# Substitutions in a minibinder against a Flavobacteriaceae carrier domain protein

The target was a carrier domain-containing protein from Flavobacteriaceae, possibly just one domain of it. Its site was mostly helical, with hydrophobic side chains among many acidic ones.

Target sequence: MFSFFENKKEKESSSSNEKSSLDIVKELVLRINEDIDTDKIKPEELLENLGLDSIKFMDILLSLEDILGMELEYFIEEIELSEIVRVEDLVNTIDKLKS

The starting 84-residue minibinder: DNLAEFERFYDAFQRLRRRLSRRYGEAFDEVSDENERKLARLLEAVEELGDEIPDEVFRSFAEEFFEVFAEFVELAKRYRRAQQ

Predicted starting complex, target first:
């Protein structure tokens, strides 16, 4: 059984199933804060309003290793940590690192 | 598991510092030594308190840990820009 990306710039076929970067962020937030209403995870929402503190943010950074298939030391210099304050900042960061 | 999270992040920091020290040389290694010492002391403190650390105490350690790590990343970026 095979899955394809929808009309994305880079296609990967076969059994891999790729989620949008927003969907990835939603899953990360829900994993860390199970009680949050997914309808509140909007691009403009502040991460602190979703209950993300420094511990949880570190967990997100480490989880990105698995998602991106690369170790933190290879992508951390591409990230502006001080500029990641909203959901969309994480989404854009993931999109940038995937490309 | 809070302790495991700290350990994973510290291990990632050590890999990053080693790679950057090879790339940027002994000067980077010397400048970033203070960052390593601070993070190592924070990790030791968390290890000594174990998995039963009160959440407030752990959060304080995590905040300081992340602040020191962020300073280290900014230091690394400064060296990266200098190497254009």
């Amino acid at each position: 059984m095979f899955s394809f990306f929808e009309n994305k710039k880079e296609k990967e076929s076969s059994s891999s199933n790729e989620k949008s970067s927003l969907d990835i962020v939603k899953e990360l937030v829900l994993r860390i804060n199970e009680d949050i209403d997914t309808d509140k995870i909007k691009p403009e929402e502040l991460l602190e309003n979703l209950g993300l503190d420094s511990i949880k943010f570190m967990d997100i950074l480490l989880s990105l290793e698995d998602i991106l298939g690369m170790e933190l030391e290879y992508f951390i210099e591409e990230i502006e940590l001080s500029e990641i304050v909203r959901v969309e900042d994480l989404v854009n960061t993931i999109d940038k690192l995937k490309s | 598991d809070n302790l495991a999270e700290f350990e994973r992040f510290y291990d990632a920091f050590q890999r990053l510092r080693r790679r950057l020290s090879r790339r940027y040389g002994e000067a980077f290694d010397e400048v970033s030594d203070e960052n390593e010492r601070k993070l190592a002391r924070l990790l030791e403190a968390v290890e000594e308190l174990g998995d039963e650390i009160p959440d407030e105490v752990f959060r304080s350690f995590a905040e300081e840990f992340f602040e020191v790590f962020a300073e280290f990343v900014e230091l690394a970026k400064r060296y990266r820009r200098a190497q254009q």

All structures and binding effects here were computed, and none was observed experimentally. A script chose each round's substitutions and applied them to the baseline, the best design so far. Residues belong to the binder unless labelled as the target's.

## Round 1: E to Q at position 5, A to M at 12, F to G at 58, R to A at 80

E5 had no steady partner, A12 touched target L62, F58 target I55, and R80 target E77 and E78. On a quick pass, the prediction looked binding-neutral, so the baseline stayed.

Q5 hydrogen-bonded to target D59 and M12 reached target L72, while G58 and A80 gave up contacts. Gains and losses may have cancelled.

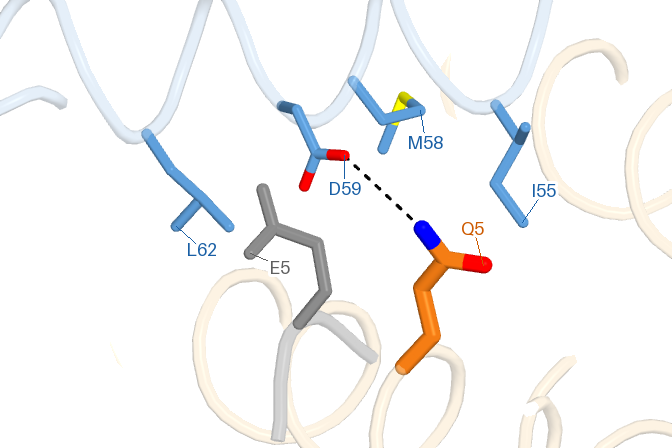
E to Q at position 5 near target I55 and D59, with the old side chain gray, the new one orange and target residues blue. In every panel, a dashed line is a polar contact in that particular model; some don't hold up in repeat predictions, and the text doesn't count them.

## Round 2: E to Y at position 74

E74 sat near the like-charged target E80. The variant was predicted to bind about equally and was not kept. Y74 found no steady partner, and the repulsion it removed was probably minor.

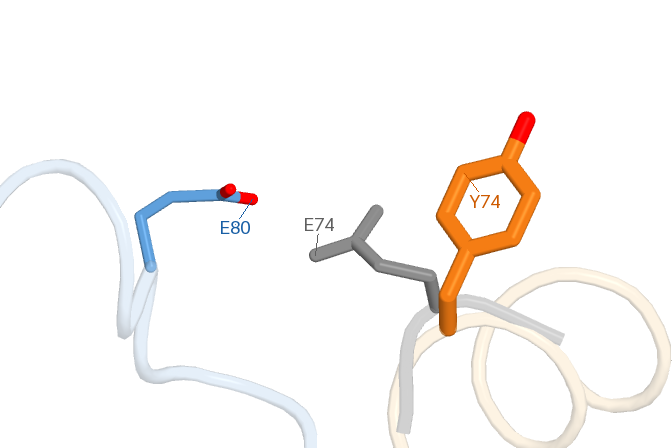
E to Y at position 74, with target E80.

## Round 3: F to I at position 9, Y to Q at 24, K to Y at 77

F9 lay against target M58 and L62, Y24 hydrogen-bonded to target E77, and K77 engaged target E77, I79 and E80. Predicted affinity moved downward. The binder could not be placed reliably, so no contacts explained the drop.

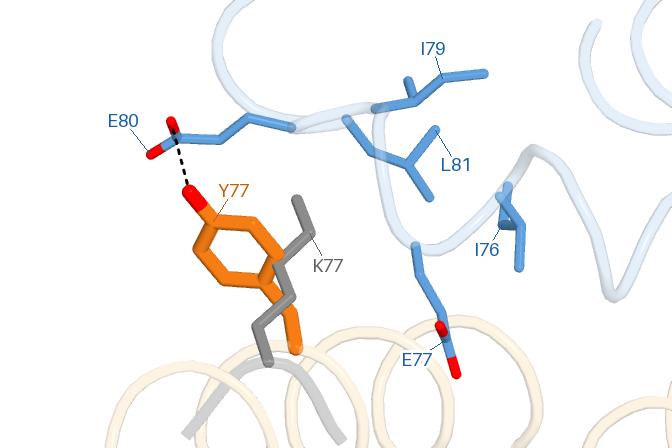
K to Y at position 77, with target E77, I79 and E80.

## Round 4: A to R at position 12

A12, in the first helix, touched only target L62. On evaluation, this binder was predicted to bind far more strongly, and it became the baseline.

R12 kept that contact, formed a salt bridge with target D59, and hydrogen-bonded to target S63 and the target D59 backbone. Arginine probably suited this spot because its stem could cover the leucine while its charged tip reached polar partners. The pose also shifted, pairing E5 with target K56, R19 with target E73 and R23 with target E71, while Y24 lost its hydrogen bond.

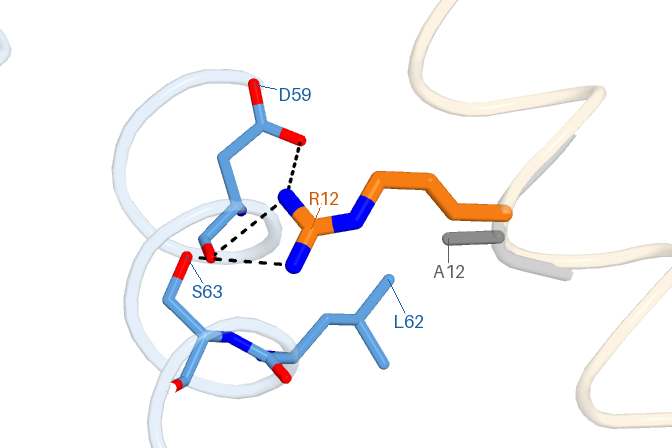
A to R at position 12, with target D59, L62 and S63, the old binder laid onto the new pose.

## Round 5: R to F at position 23, Y to M at 24, F to W at 69, R to L at 80

R23 paired with target E71 and E73, and Y24 grazed the latter. F69 covered target M58 and L62, while R80 hydrogen-bonded to the target E73 backbone. The computed verdict was strongly destabilizing for binding.

W69 kept the same partners, but F23 and L80 offered only packing, and M24 had no steady contact. Losing two positive charges beside an acidic patch was a plausible cause.

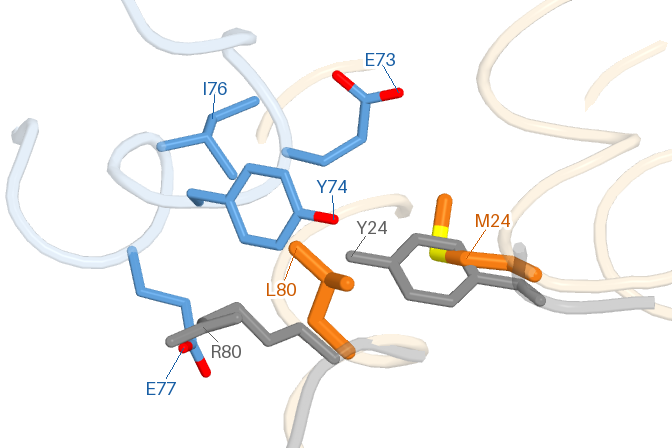
R to L at position 80 and Y to M at 24, with target E73 and E77.

## Round 6: R to F at position 23, Y to R at 24, F to L at 66

R23 and Y24 faced the acidic patch, while F66 nestled against target S54, F57, M58 and L81. In the model, this set seemed to hurt binding badly.

Neither F23 nor R24 held a contact, and L66 kept only target S54 and M58. An arginine one position along apparently could not stand in for R23.

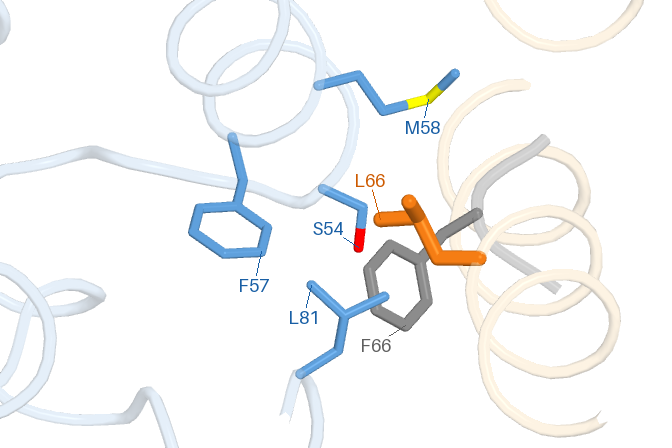
F to L at position 66, with target S54, F57, M58 and L81.

## Round 7: F to L at position 65, K to N at 77, R to F at 81

F65 touched target I55, while K77 and R81 formed salt bridges with target E80 and E77, respectively. The variant was predicted to bind much worse. No dependable pose emerged, so blaming the lost charges remained a guess.

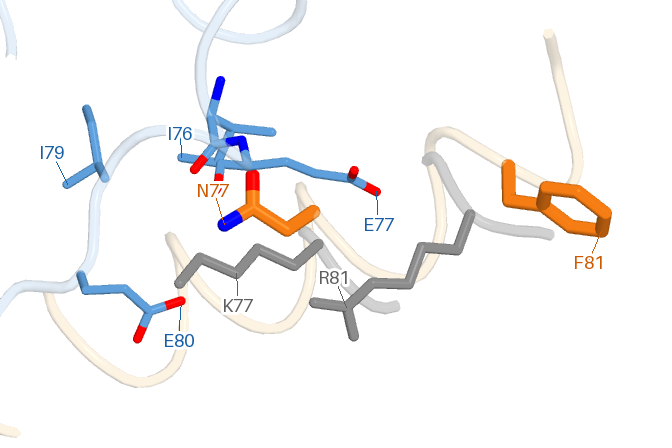
K to N at position 77 and R to F at 81, with target E77 and E80, the variant laid onto the earlier pose.

## Round 8: F to I at position 58

F58, in the third helix, rested on target I55. Under this substitution, modelled affinity fell. The shorter I58 made no steady contact, though lost reach may not have been the whole explanation, since glycine had been tolerated within round 1's set.

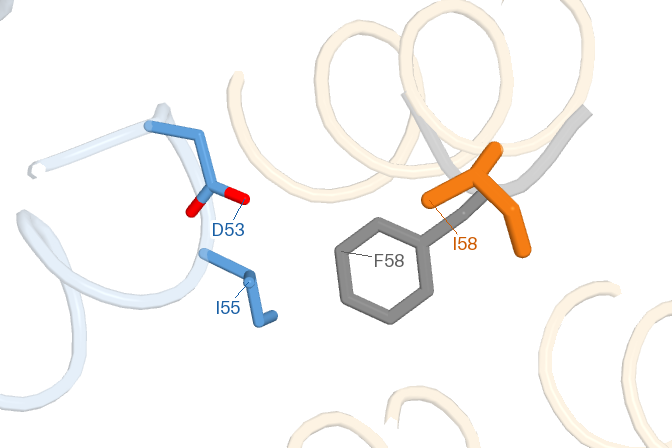
F to I at position 58, with target D53 and I55.

## Round 9: R to L at position 12, R to N at 19, L to Y at 20, V to E at 73

R12 paired with target D59, and R19 with target E65 and E73. L20 touched target E73, and V73 target I76 and L81. Once evaluated, this binder was expected to bind far more weakly than the baseline.

All four new residues found packing in a shifted pose, but those salt bridges vanished. Placing glutamate against the target's hydrophobic I76 and L81 probably added a cost.

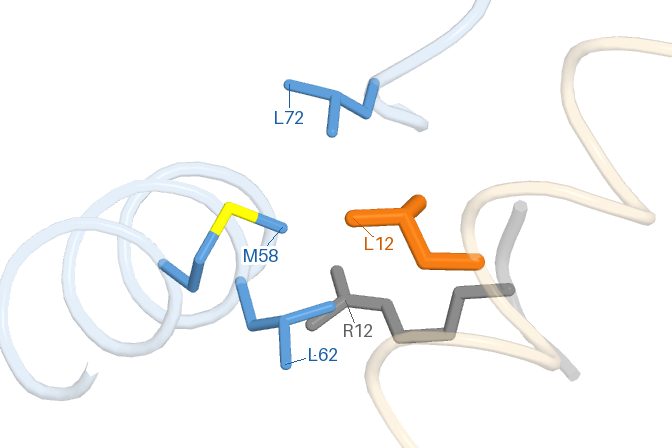
R to L at position 12, with target L62 and L72, the old binder laid onto the new pose.

## Round 10: R to Y at position 12, F to M at 66, R to K at 80

R12 held target D59 and S63, F66 sat by target F57 and L81, and R80 bonded to the target E73 backbone. The prediction came back as strongly destabilizing for binding.

Y12 hydrogen-bonded to target E65, M66 lost target L81, and K80 paired with target E78. The new bonds apparently could not replace R12's network, although no substitution was isolated.

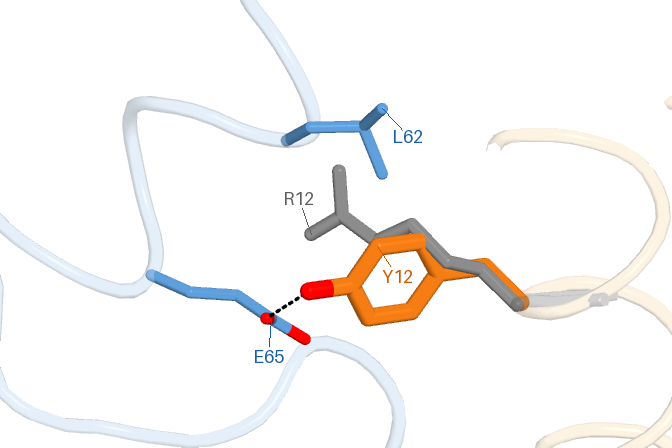
R to Y at position 12, with target L62 and E65, the old binder laid onto the new pose.

## Round 11: L to H at position 16, L to F at 20, R to V at 59, R to L at 80

L16 touched target L72, L20 and R80 met target E73, and R59 had no steady partner. A look at the prediction suggested serious harm to binding.

H16 and F20 gained neighbours, but L80 made little contact, R19 lost its bridge to target E73, and R23 its hydrogen bond to target Y74. The rings may have disturbed those nearby arginines.

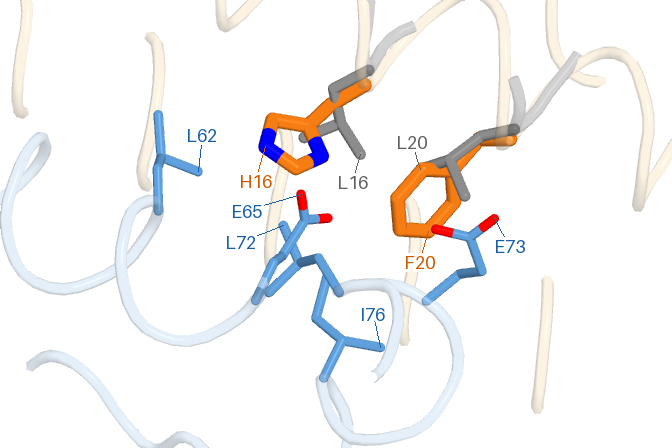
L to H at position 16 and L to F at 20, with target E65, L72 and E73.

## Round 12: L to R at position 16, R to F at 23, E to A at 63, A to P at 70

L16 met target L72, R23 bridged target E71 and E73, E63 grazed target S54, and A70 grazed target L81. This variant bound much worse in the model, with no trustworthy pose. Proline within a helix and the loss of R23 were both suspects.

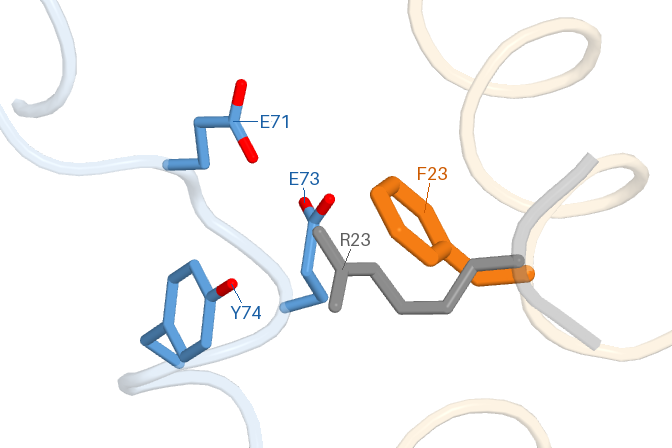
R to F at position 23, with target E71, E73 and Y74, the variant laid onto the earlier pose.

## Round 13: R to P at position 80

R80 bonded to the target E73 backbone and lay along target Y74, I76 and E77. Computed affinity dropped sharply. P80 made no steady contact, and because proline lacks a backbone amide hydrogen, it may also have distorted the helix end.

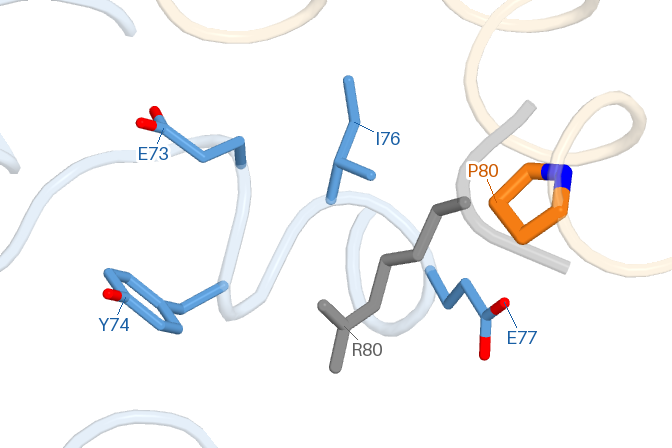
R to P at position 80, with target E73, Y74, I76 and E77.

## Round 14: R to F at position 19, F to E at 66, R to K at 80

R19 bridged target E65 and E73, F66 covered target F57 and M58, and R80 lay along target E73 and E77. Evaluation predicted far weaker binding than the baseline's. There was no reliable pose to inspect, but a charge at position 66 probably suited its hydrophobic surroundings poorly.

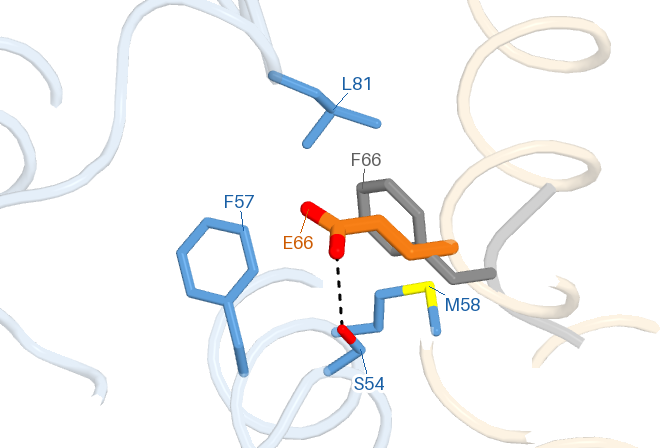
F to E at position 66, with target F57, M58 and L81.

## Round 15: F to A at position 65, F to L at 66, V to I at 73

F65 touched target I55, F66 target S54, F57, M58 and L81, and V73 target I76 and L81. The computed verdict was stabilizing for binding, and all three substitutions joined R12 in the baseline.

A65 only brushed the target, while L66 and I73 kept their partners except target L81, which F69 picked up. A62 replaced F58 against target I55. Trimming two rings may have let the helix settle more comfortably.

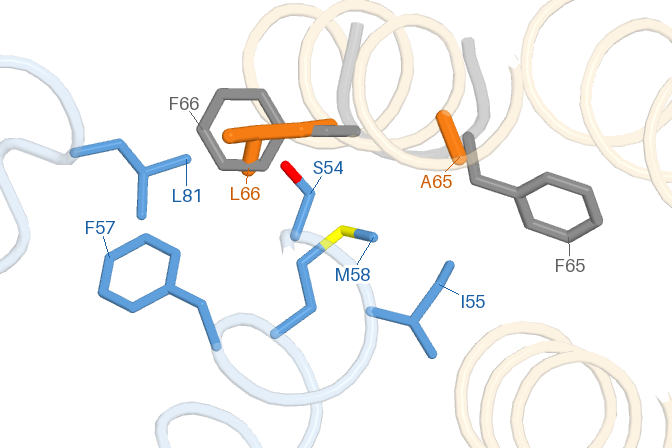
F to L at position 66 and F to A at 65, with target I55, F57 and M58.

## Round 16: L to E at position 20, R to L at 23, A to I at 70, E to N at 74

L20 touched target E73, R23 bridged target E71 and E73, A70 grazed target L81, and E74 sat near target E80. This set seemed to hurt predicted binding greatly.

I70 packed against target L81 and N74 had no steady partner. L23 lost the salt bridges and E20 faced target E73, probably turning local attraction into repulsion.

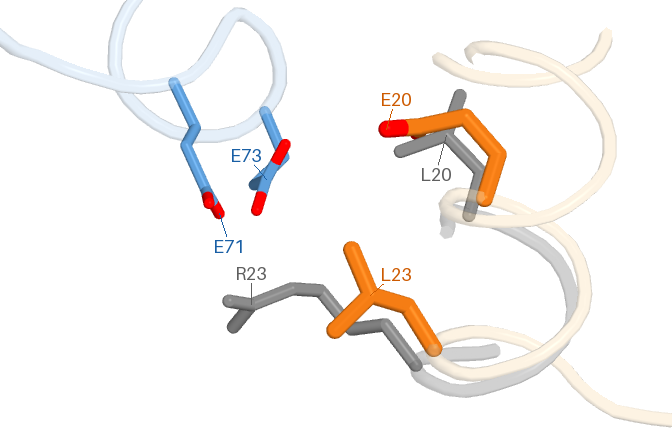
R to L at position 23 and L to E at 20, with target E71 and E73.

## Round 17: E to A at position 63, A to G at 65, L to A at 66

E63 and A65 skimmed the target, while L66 rested on target S54, F57 and M58. The variant was expected to bind much worse.

A66 no longer reached target F57, G65 lost contact, and F69 left target L81. The patch was probably underfilled, and glycine may have loosened the helix.

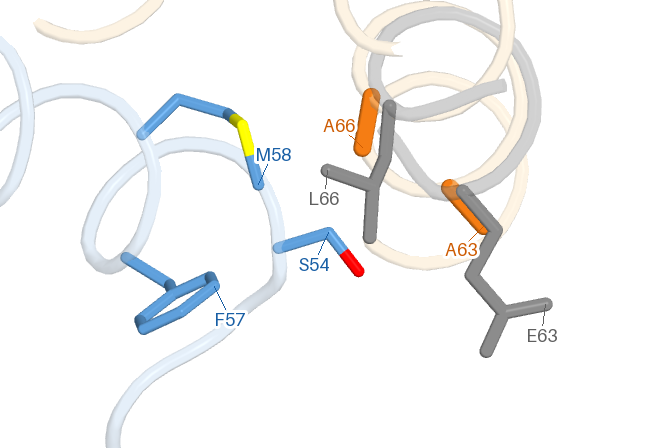
L to A at position 66 and E to A at 63, with target S54, F57 and M58.

## Round 18: R to L at position 59, E to D at 63, A to L at 76, R to A at 80

R59 had no steady partner, E63 grazed target S54, A76 grazed target I76, and R80 engaged target E73 and E77. Predicted affinity moved upward, and this became the baseline.

L59 met target D53, D63 hydrogen-bonded to target S54, and L76 spread across target L72, E73 and I76. Together these presumably outweighed the contacts that A80 gave up.

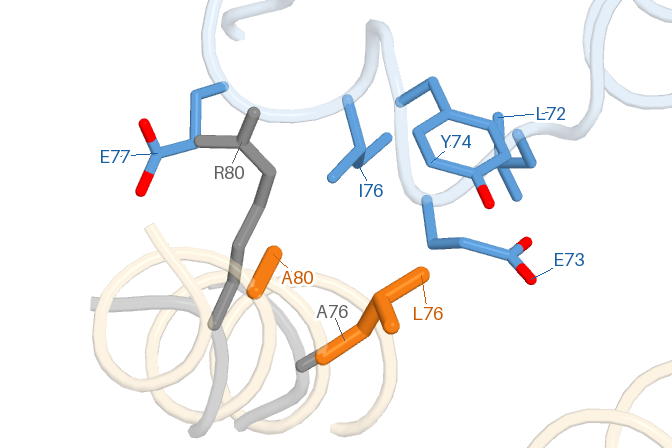
R to A at position 80 and A to L at 76, with target L72, E73 and I76.

## Round 19: K to I at position 77

K77 lay across target I76 and E77, hydrogen-bonded to the target I79 backbone and paired with target E80. When evaluated, this binder was predicted to bind far more weakly than the baseline.

It adopted a different pose, with I77 against target F57. Isoleucine could make neither polar bond, suggesting that lysine had anchored this end.

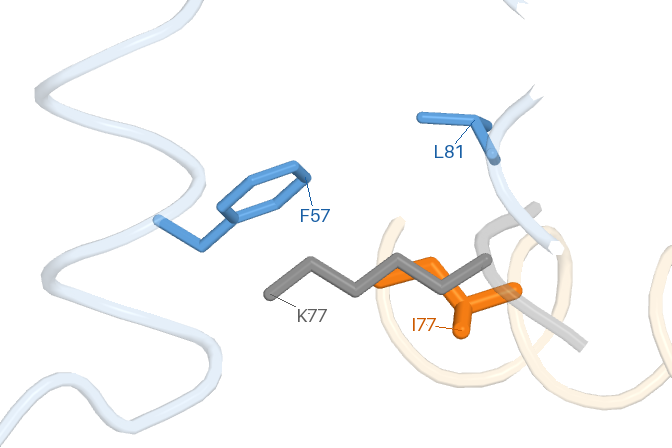
K to I at position 77, with target F57 and L81, the old binder laid onto the new pose.

## The final design and what the predictions favored

The best design overall came from round 18 and also carried the substitutions of rounds 4 and 15. It was predicted to bind far better than the start, with a confidently modelled interface.

Final sequence: DNLAEFERFYDRFQRLRRRLSRRYGEAFDEVSDENERKLARLLEAVEELGDEIPDEVFLSFADEALEVFAEFIELLKRYARAQQ

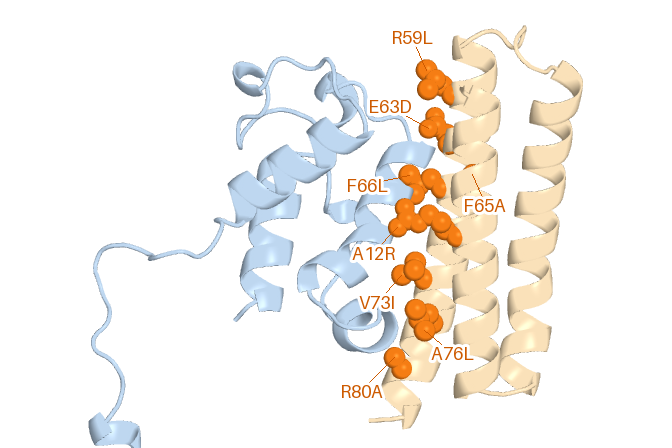
The final complex, with the target pale blue, the binder pale orange and side chains that differ from the start as orange spheres.

The predictions favored positive charges around a hydrophobic centre. Single substitutions gave the clearest support to R12, facing target D59 and S63, and K77, facing target I79 and E80. R19 and R23 served the target's E65, E71 and E73. Every set that removed either fared much worse, though neither was tested alone.

In the centre, the favored design put F9, L66, F69, I73 and L76 over the target's I55, F57, M58, L62, L72, I76 and L81. Fit seemed to matter more than bulk: position 66 accepted phenylalanine or, with suitable neighbours, leucine, while sets with alanine or glutamate there lost ground.

The predictions argued against proline in the third helix, and against new acidic residues facing the hydrophobic centre or target E73. R80 could be given up when other contacts were gained, but extra packing never made up for losing R12, R19, R23 or K77.